Student: The site on our target, a DUF6933 domain-containing protein from Gimesia panareensis, mixes greasy, polar and charged side chains across helices and loops. How can a nanobody bury the greasy ones without leaving polar groups stranded from water?

The target sequence is: MIFRLTHKLNQKLKTGSLDHLALDQNPFADWSCRLFSADRRQYILLSNTCSLYSCVMPGKGNPDAETFVENALDCLRDFTANDAHQWAFRNFIDPDRETVHFSKALNRSVTTSMNQLVECAQDLLIDNRLPPHEVGYRLNEHLLSCIAATKSDGYGTPRDAFQRMVDAKQVELET

The starting nanobody is: DVQLVESGGGLVQPGGSLRLSCAASESTLEDSTIAWYRQGPGEQRELVAVILAIGLALYADSVKGRFTISRDNAKNMVYLLMSNLRPEDTAVYYCNRKNSGPWGQGTQVTVSS

In silico complex, binder last:
Amino acid sequence: MIFRLTHKLNQKLKTGSLDHLALDQNPFADWSCRLFSADRRQYILLSNTCSLYSCVMPGKGNPDAETFVENALDCLRDFTANDAHQWAFRNFIDPDRETVHFSKALNRSVTTSMNQLVECAQDLLIDNRLPPHEVGYRLNEHLLSCIAATKSDGYGTPRDAFQRMVDAKQVELET
Amino acid sequence: DVQLVESGGGLVQPGGSLRLSCAASESTLEDSTIAWYRQGPGEQRELVAVILAIGLALYADSVKGRFTISRDNAKNMVYLLMSNLRPEDTAVYYCNRKNSGPWGQGTQVTVSS
Repeated sequence: MIFRLTHKLNQKLKTGSLDHLALDQNPFADWSCRLFSADRRQYILLSNTCSLYSCVMPGKGNPDAETFVENALDCLRDFTANDAHQWAFRNFIDPDRETVHFSKALNRSVTTSMNQLVECAQDLLIDNRLPPHEVGYRLNEHLLSCIAATKSDGYGTPRDAFQRMVDAKQVELET
Repeated sequence: DVQLVESGGGLVQPGGSLRLSCAASESTLEDSTIAWYRQGPGEQRELVAVILAIGLALYADSVKGRFTISRDNAKNMVYLLMSNLRPEDTAVYYCNRKNSGPWGQGTQVTVSS
């Protein structure tokens, strides 16, 4: 399992020097993490590196890497369970928790995409006054309306991309 | 950075197809979120599609299932493939890095019989 940290998040978690790891062979076990602020509170964005399927957790209560991993996995468990993805968590995310690596961002494309997600998350937390545990569902299904400031939903969402990963694994197991 | 250059527009019959191109001459598009917009006669500019730097594509409801945004990083290009075109798709089409200026000249798409 790989958690990819920004410089600021690594300073908070005190993991030391970060390597630049290739994408995890299990795409469900690769998560890009971003520390950000909204309305004077700290939050952490957790995004699946391959799909941008995301959840948001409080930044507070993460003093070190071990506590962060526990909190992040608890957040992912609860989030996926409430989004009909408990099977993916139980079978492809949770089993890889035994071996955790910290890394730099995969590439600039992921970093740039994460910047867009953070801007949307800030708008949801500040302007829409959403609690952090609801922000991920909006990012995953309504990203276009956040980017475009439109009330219409778009298509091709992070949830759709994550669902395609789940469907591809189902086909693989059936063959 | 400089404005992006749109091309590939033209006159097409209803049900036809076109592929629009978005090019940059002096910078890479690889690290950019690129959006296509359109502006019909007497209308405000509206978002049509977005492609994130990672390749995730997002579409407005009005074009779902008919339009496909894509990127070719080797050619430093972003494309909008428009299929099953309707008269309502008649507009000047623009591409942009961040939903804001500077805007290019755009490319005219006209759908009429």

Tutor: We can take that mutation by mutation, comparing each trial with the working design, the best so far. The structures are models, so every effect on binding is a prediction rather than a measurement. Numbering is sequential along each chain, with no antibody scheme, and mutations are always in the nanobody.

Student: What happens with L58→K in CDR2 and N99→G in CDR3? L58 rests on target L143 and L144, while N99 has no steady partner.

Tutor: Predicted binding is weaker, and no reliable pose emerges. A charge beside those leucines may be costly, but the glycine could also contribute.

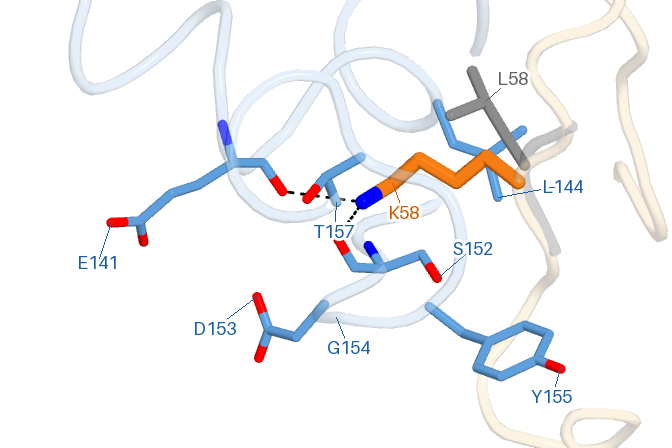
L58→K near target L144, D153 and Y155, with the old side chain gray, the new one orange and target residues blue. Here and below, any dashes link polar atoms that lie close in one sampled model; only those that persist from model to model count as bonds in the text.

Student: And T33→A in CDR1, where threonine just grazes target T112?

Tutor: It gives weaker predicted binding and an uncertain placement. So light a contact doesn't explain that; perhaps threonine supports the loop.

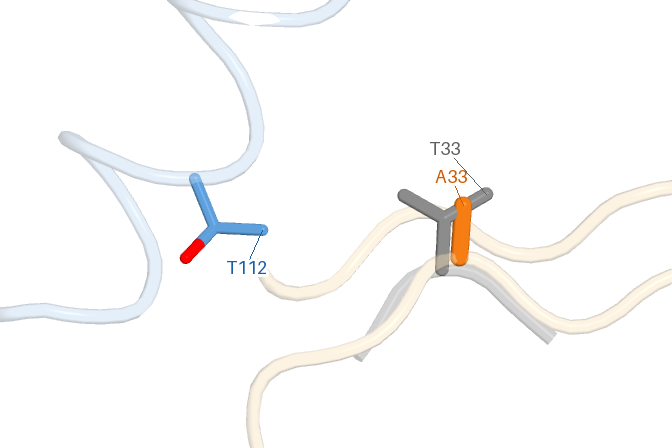
T33→A beside target T112.

Student: The nanobody's L52, in CDR2, brushes target L52, S113, Q116, L143 and I147. What about L52→G?

Tutor: Predicted binding is far weaker, without a dependable pose. Leucine may fill space between those residues, and glycine may also loosen the loop.

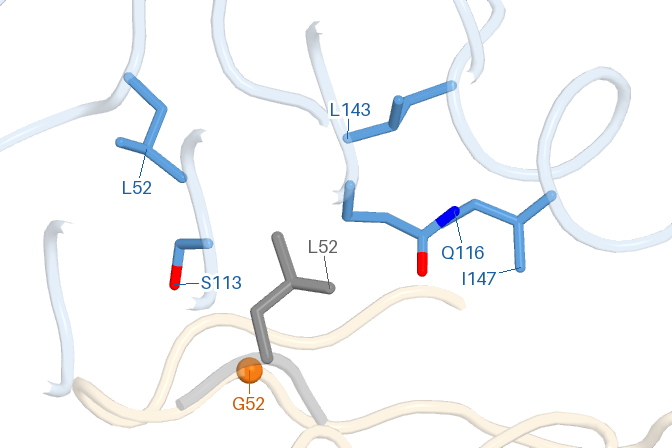
L52→G, overlaid on the earlier pose, among target S113, Q116, L143 and I147.

Student: Suppose T33→S comes with L58→M, altering the residues by target T112 and by L143 and L144?

Tutor: The pair is predicted to bind more weakly, and its position is unresolved. Both mutations remove a branched shape, though either could be responsible.

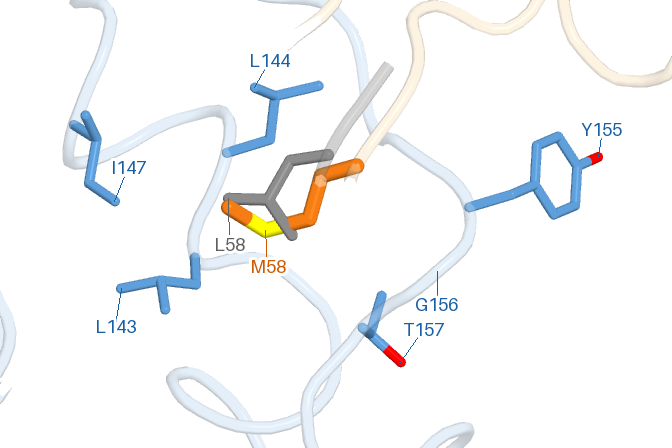
L58→M near target L143, L144 and I147.

Student: How about L52→Q with L58→I, replacing the leucine that skims target L143 and I147 and the one against L143 and L144?

Tutor: Predicted binding weakens, with no trustworthy pose. Glutamine adds polarity near greasy residues and isoleucine moves the branch point, but their effects can't be separated.

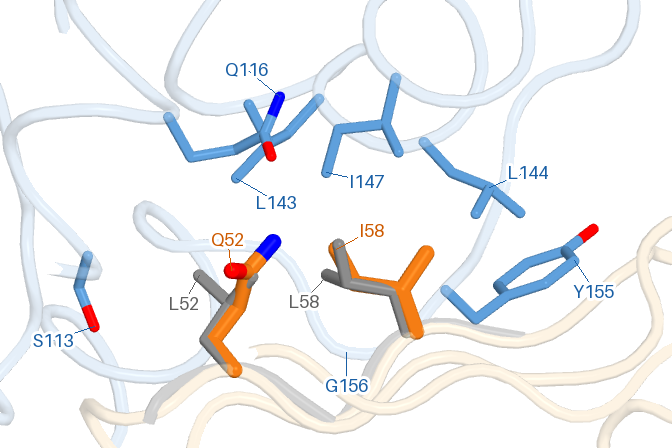
L52→Q and L58→I, overlaid on the earlier pose, near target Q116, L143 and L144.

Student: A53 in CDR2 sits against target helix residues S109 and T112. What does A53→L do?

Tutor: It weakens predicted binding and leaves the arrangement in doubt. There is probably little room so near the helix.

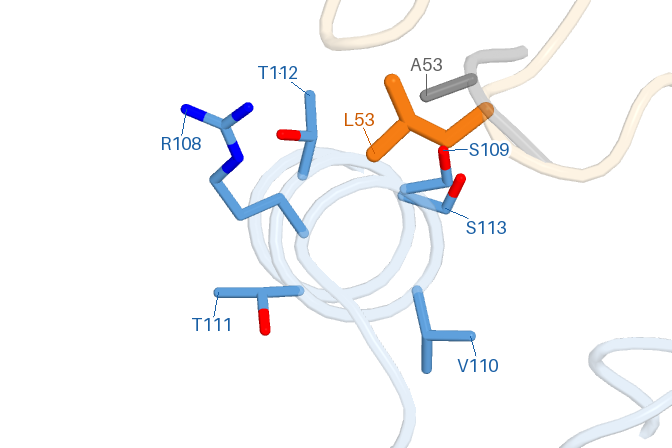
A53→L, overlaid on the earlier pose, by target S109 and T112.

Student: Now L56→E and Y59→M, both in CDR2? L56 touches target T157 and P158; Y59 lies against target Y155, and their backbones hydrogen-bond.

Tutor: Much weaker binding is predicted, with no convincing pose. Burying a carboxylate against proline could hurt, as could losing the aromatic contact.

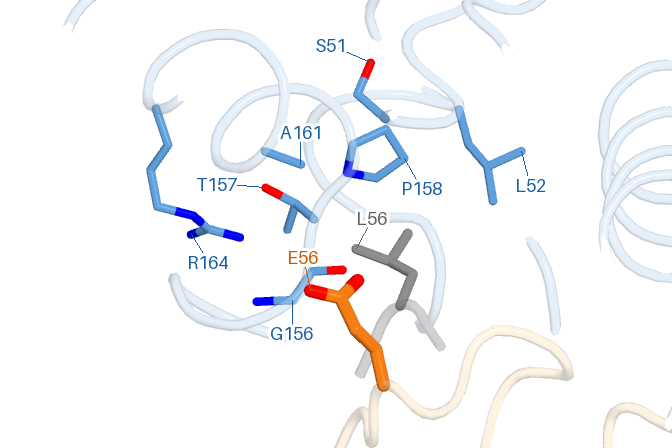
L56→E near target T157, P158 and A161.

Student: What of D31→E in CDR1? The aspartate packs and forms a salt bridge with target R108, and has a backbone hydrogen bond with target T112.

Tutor: Predicted binding is essentially unchanged. Glutamate keeps all those contacts, suggesting that either length of acid fits. The working design remains the starting one.

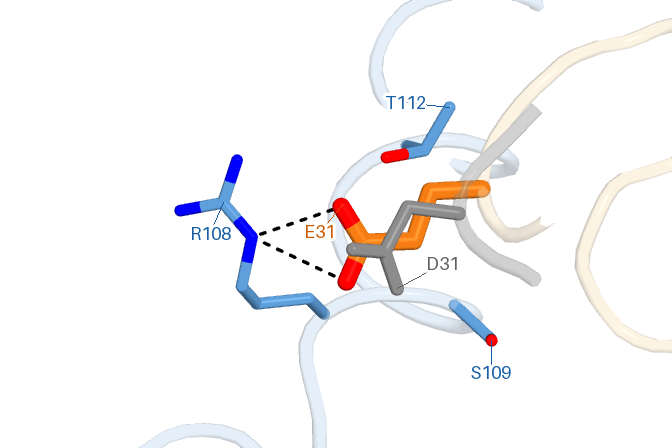
D31→E beside target R108 and T112.

Student: Next come A53→P and I54→V in CDR2. A53 meets target S109 and T112; I54 meets target L52, V110 and S113, with a backbone hydrogen bond to S113.

Tutor: Predicted binding is stronger, and both mutations enter the working design. P53 adds target S113, and V54 adds target S109 while keeping isoleucine's contacts, though nanobody L56 loses target T157. Proline may stiffen the loop and valine may fit more snugly; neither is tested alone.

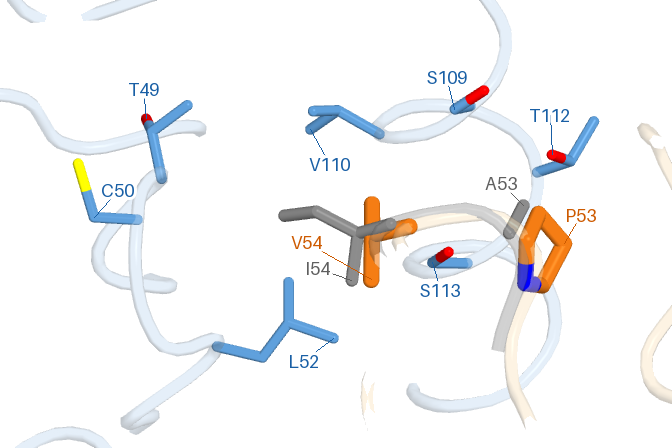
A53→P and I54→V against target S109, V110, T112 and S113.

Student: K98 in CDR3 has no consistent contact. What follows from K98→V?

Tutor: This strengthens predicted binding and is carried forward. V98 packs against target I147, and the nanobody's framework L47 gains target T150. A compact hydrocarbon probably suits that isoleucine better than a flexible, charged chain.

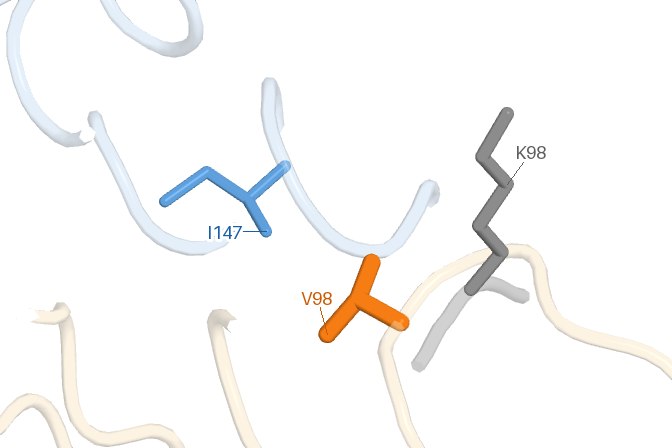
K98→V beside target I147.

Student: And P53→F with L58→R? P53 touches target S109, T112 and S113, while L58 now lies on target L143, L144, G156 and T157.

Tutor: The prediction is far weaker binding, with no settled pose. Phenylalanine may crowd the helix, and arginine may bring charge into a greasy patch.

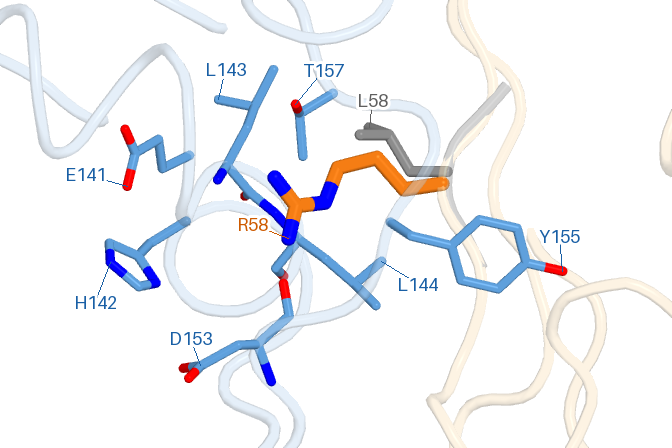
L58→R, overlaid on the earlier pose, near target L143, L144 and D153.

Student: What if V50→A in CDR2 accompanies L58→S? V50 covers target L144 and I147, next to L58's patch.

Tutor: Predicted binding comes out weaker. A50 only grazes target L144, and S58 keeps L144 alone. Nanobody L52 and L56 gain contacts, but framework D61 and G65 lose backbone hydrogen bonds with target S152 and Y155. The smaller pair probably leaves the leucines poorly covered.

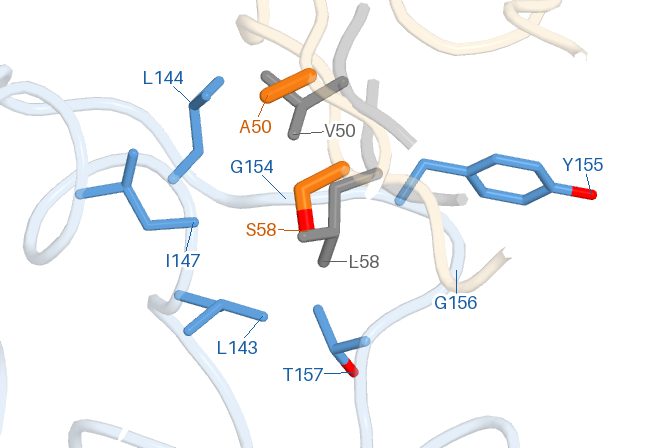
V50→A and L58→S near target L143, L144 and I147.

Student: V54 nestles among target L52, S109, V110 and S113. How does V54→W fare?

Tutor: Predicted binding becomes much weaker, and the placement is unreliable. A niche that accepts valine or isoleucine is probably too tight for tryptophan.

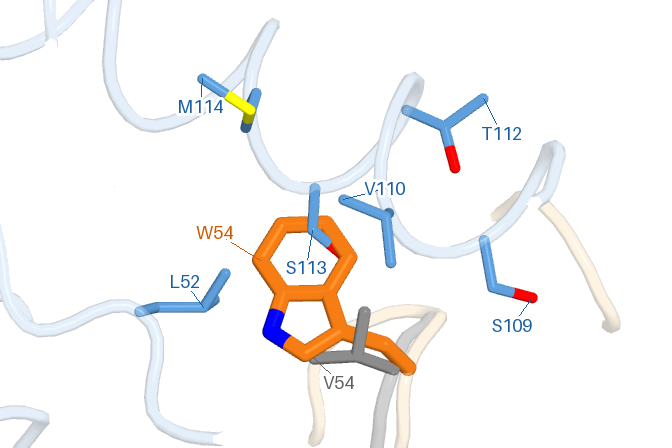
V54→W, overlaid on the earlier pose, among target L52, V110 and S113.

Student: Consider L58→F with Y59→S, changing the residues on target L143 and L144 and on Y155.

Tutor: Together they give far weaker predicted binding. F58 keeps leucine's contacts and adds target P158; S59 keeps the backbone bond but no longer packs on target Y155. Despite gains elsewhere, nanobody V50 loses target I147, and the D61 and G65 backbone bonds go. The missing tyrosine ring may matter, or F58 may displace its neighbours.

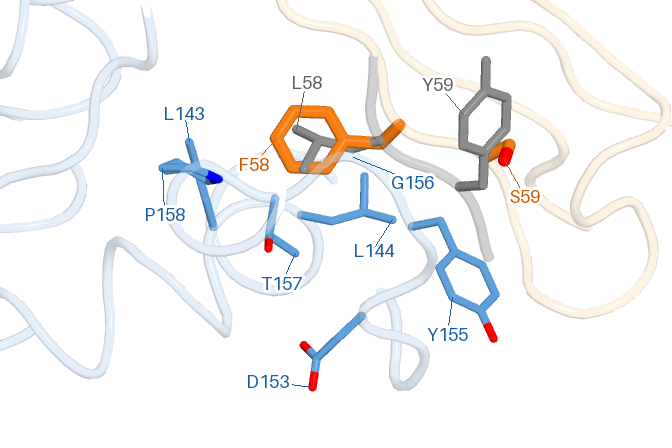
L58→F and Y59→S near target L143, L144, Y155 and P158.

Student: And L58→Q alone, on that patch of target L143, L144, G156 and T157?

Tutor: Predicted binding is far weaker. Q58 retains most of the packing and hydrogen-bonds to the backbone of target L144 and D153. However, nanobody T33 loses its hydrogen bond to target Q116, V50 loses target I147, and D61 loses its backbone bond with target S152. The new bonds probably don't repay stripping water from an amide and disturbing those contacts.

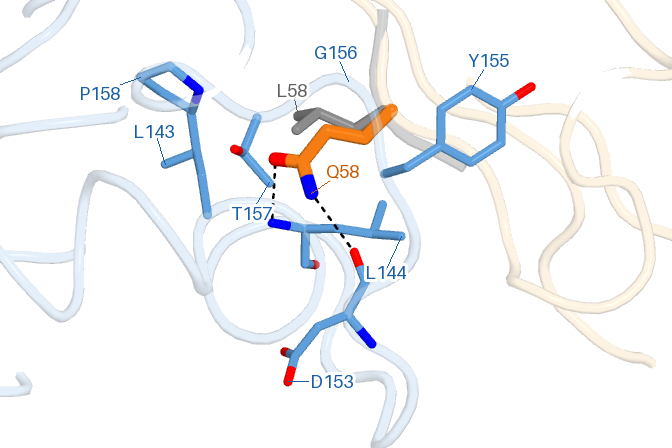
L58→Q near target L143, L144 and D153.

Student: L56 now touches only target P158. What about L56→F?

Tutor: Stronger binding is predicted, so F56 joins the working design. Its ring spans target L52, G156, T157, P158 and A161, and nanobody D61 gains a hydrogen bond and packing with target G154. Nanobody D31, P53 and V54 each give up some packing, but the broader nonpolar cover probably outweighs that.

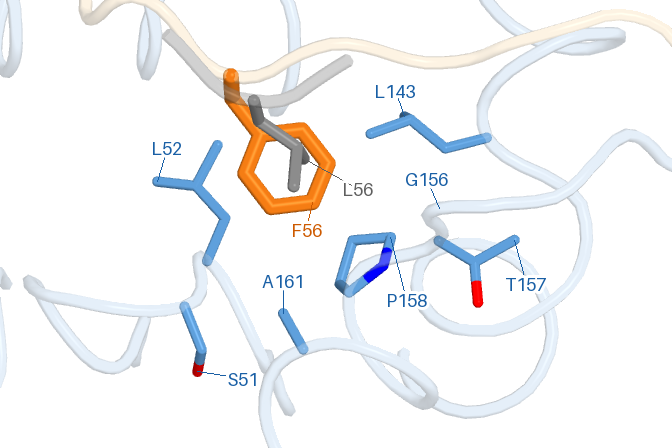
L56→F among target L52, T157, P158 and A161.

Student: What about L52→V with V98→R? Nanobody L52 rests on target S113, and V98 on target I147.

Tutor: Predicted binding is much weaker, with no credible pose. Arginine restores a charge beside I147, and valine shortens the reach at position 52; either might be the cause.

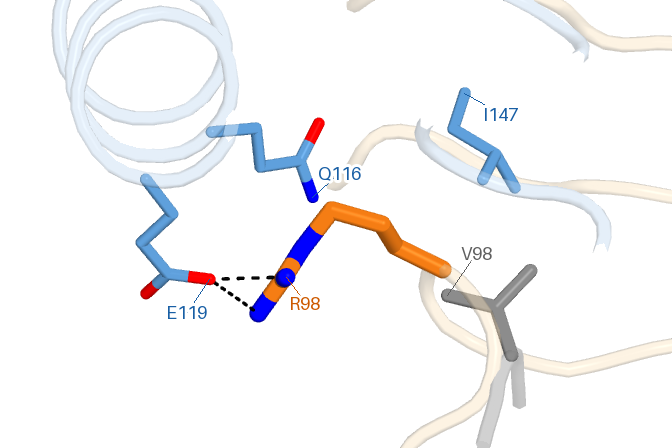
V98→R near target Q116, E119 and I147.

Student: Which design is best overall?

Tutor: The one carrying A53→P, I54→V, L56→F and K98→V. Its predicted binding is far stronger than the start's, although confidence in the modelled interface is only moderate.

Its sequence is: DVQLVESGGGLVQPGGSLRLSCAASESTLEDSTIAWYRQGPGEQRELVAVILPVGFALYADSVKGRFTISRDNAKNMVYLLMSNLRPEDTAVYYCNRVNSGPWGQGTQVTVSS

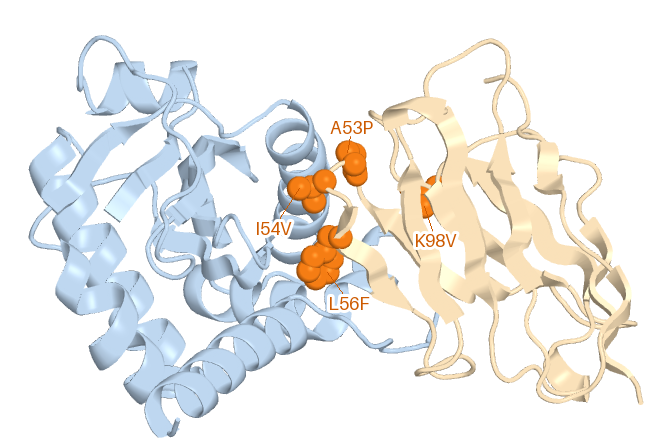
The whole final complex, with the target pale blue, the nanobody pale orange and side chains that differ from the start as orange spheres.

Student: So what does this target want from a binder?

Tutor: The predictions favor nonpolar cover for target L143, L144 and I147, supplied by nanobody L47, V50, L58 and V98. They also favor an aromatic ring at 56 against target P158, and compact residues at 53 and 54 along the helix bearing target S113. Leucine appears best at 52 and 58, though most replacements come paired with another mutation.

Around that core, the models favor keeping an acid at 31 for target R108, threonine at 33 for target Q116, tyrosine at 59 against target Y155, and framework hydrogen bonds to the target's S152–Y155 loop. They argue against bulk at 53 or 54, shrinking 52, and charged or polar side chains on the greasy patch, even ones that make new hydrogen bonds.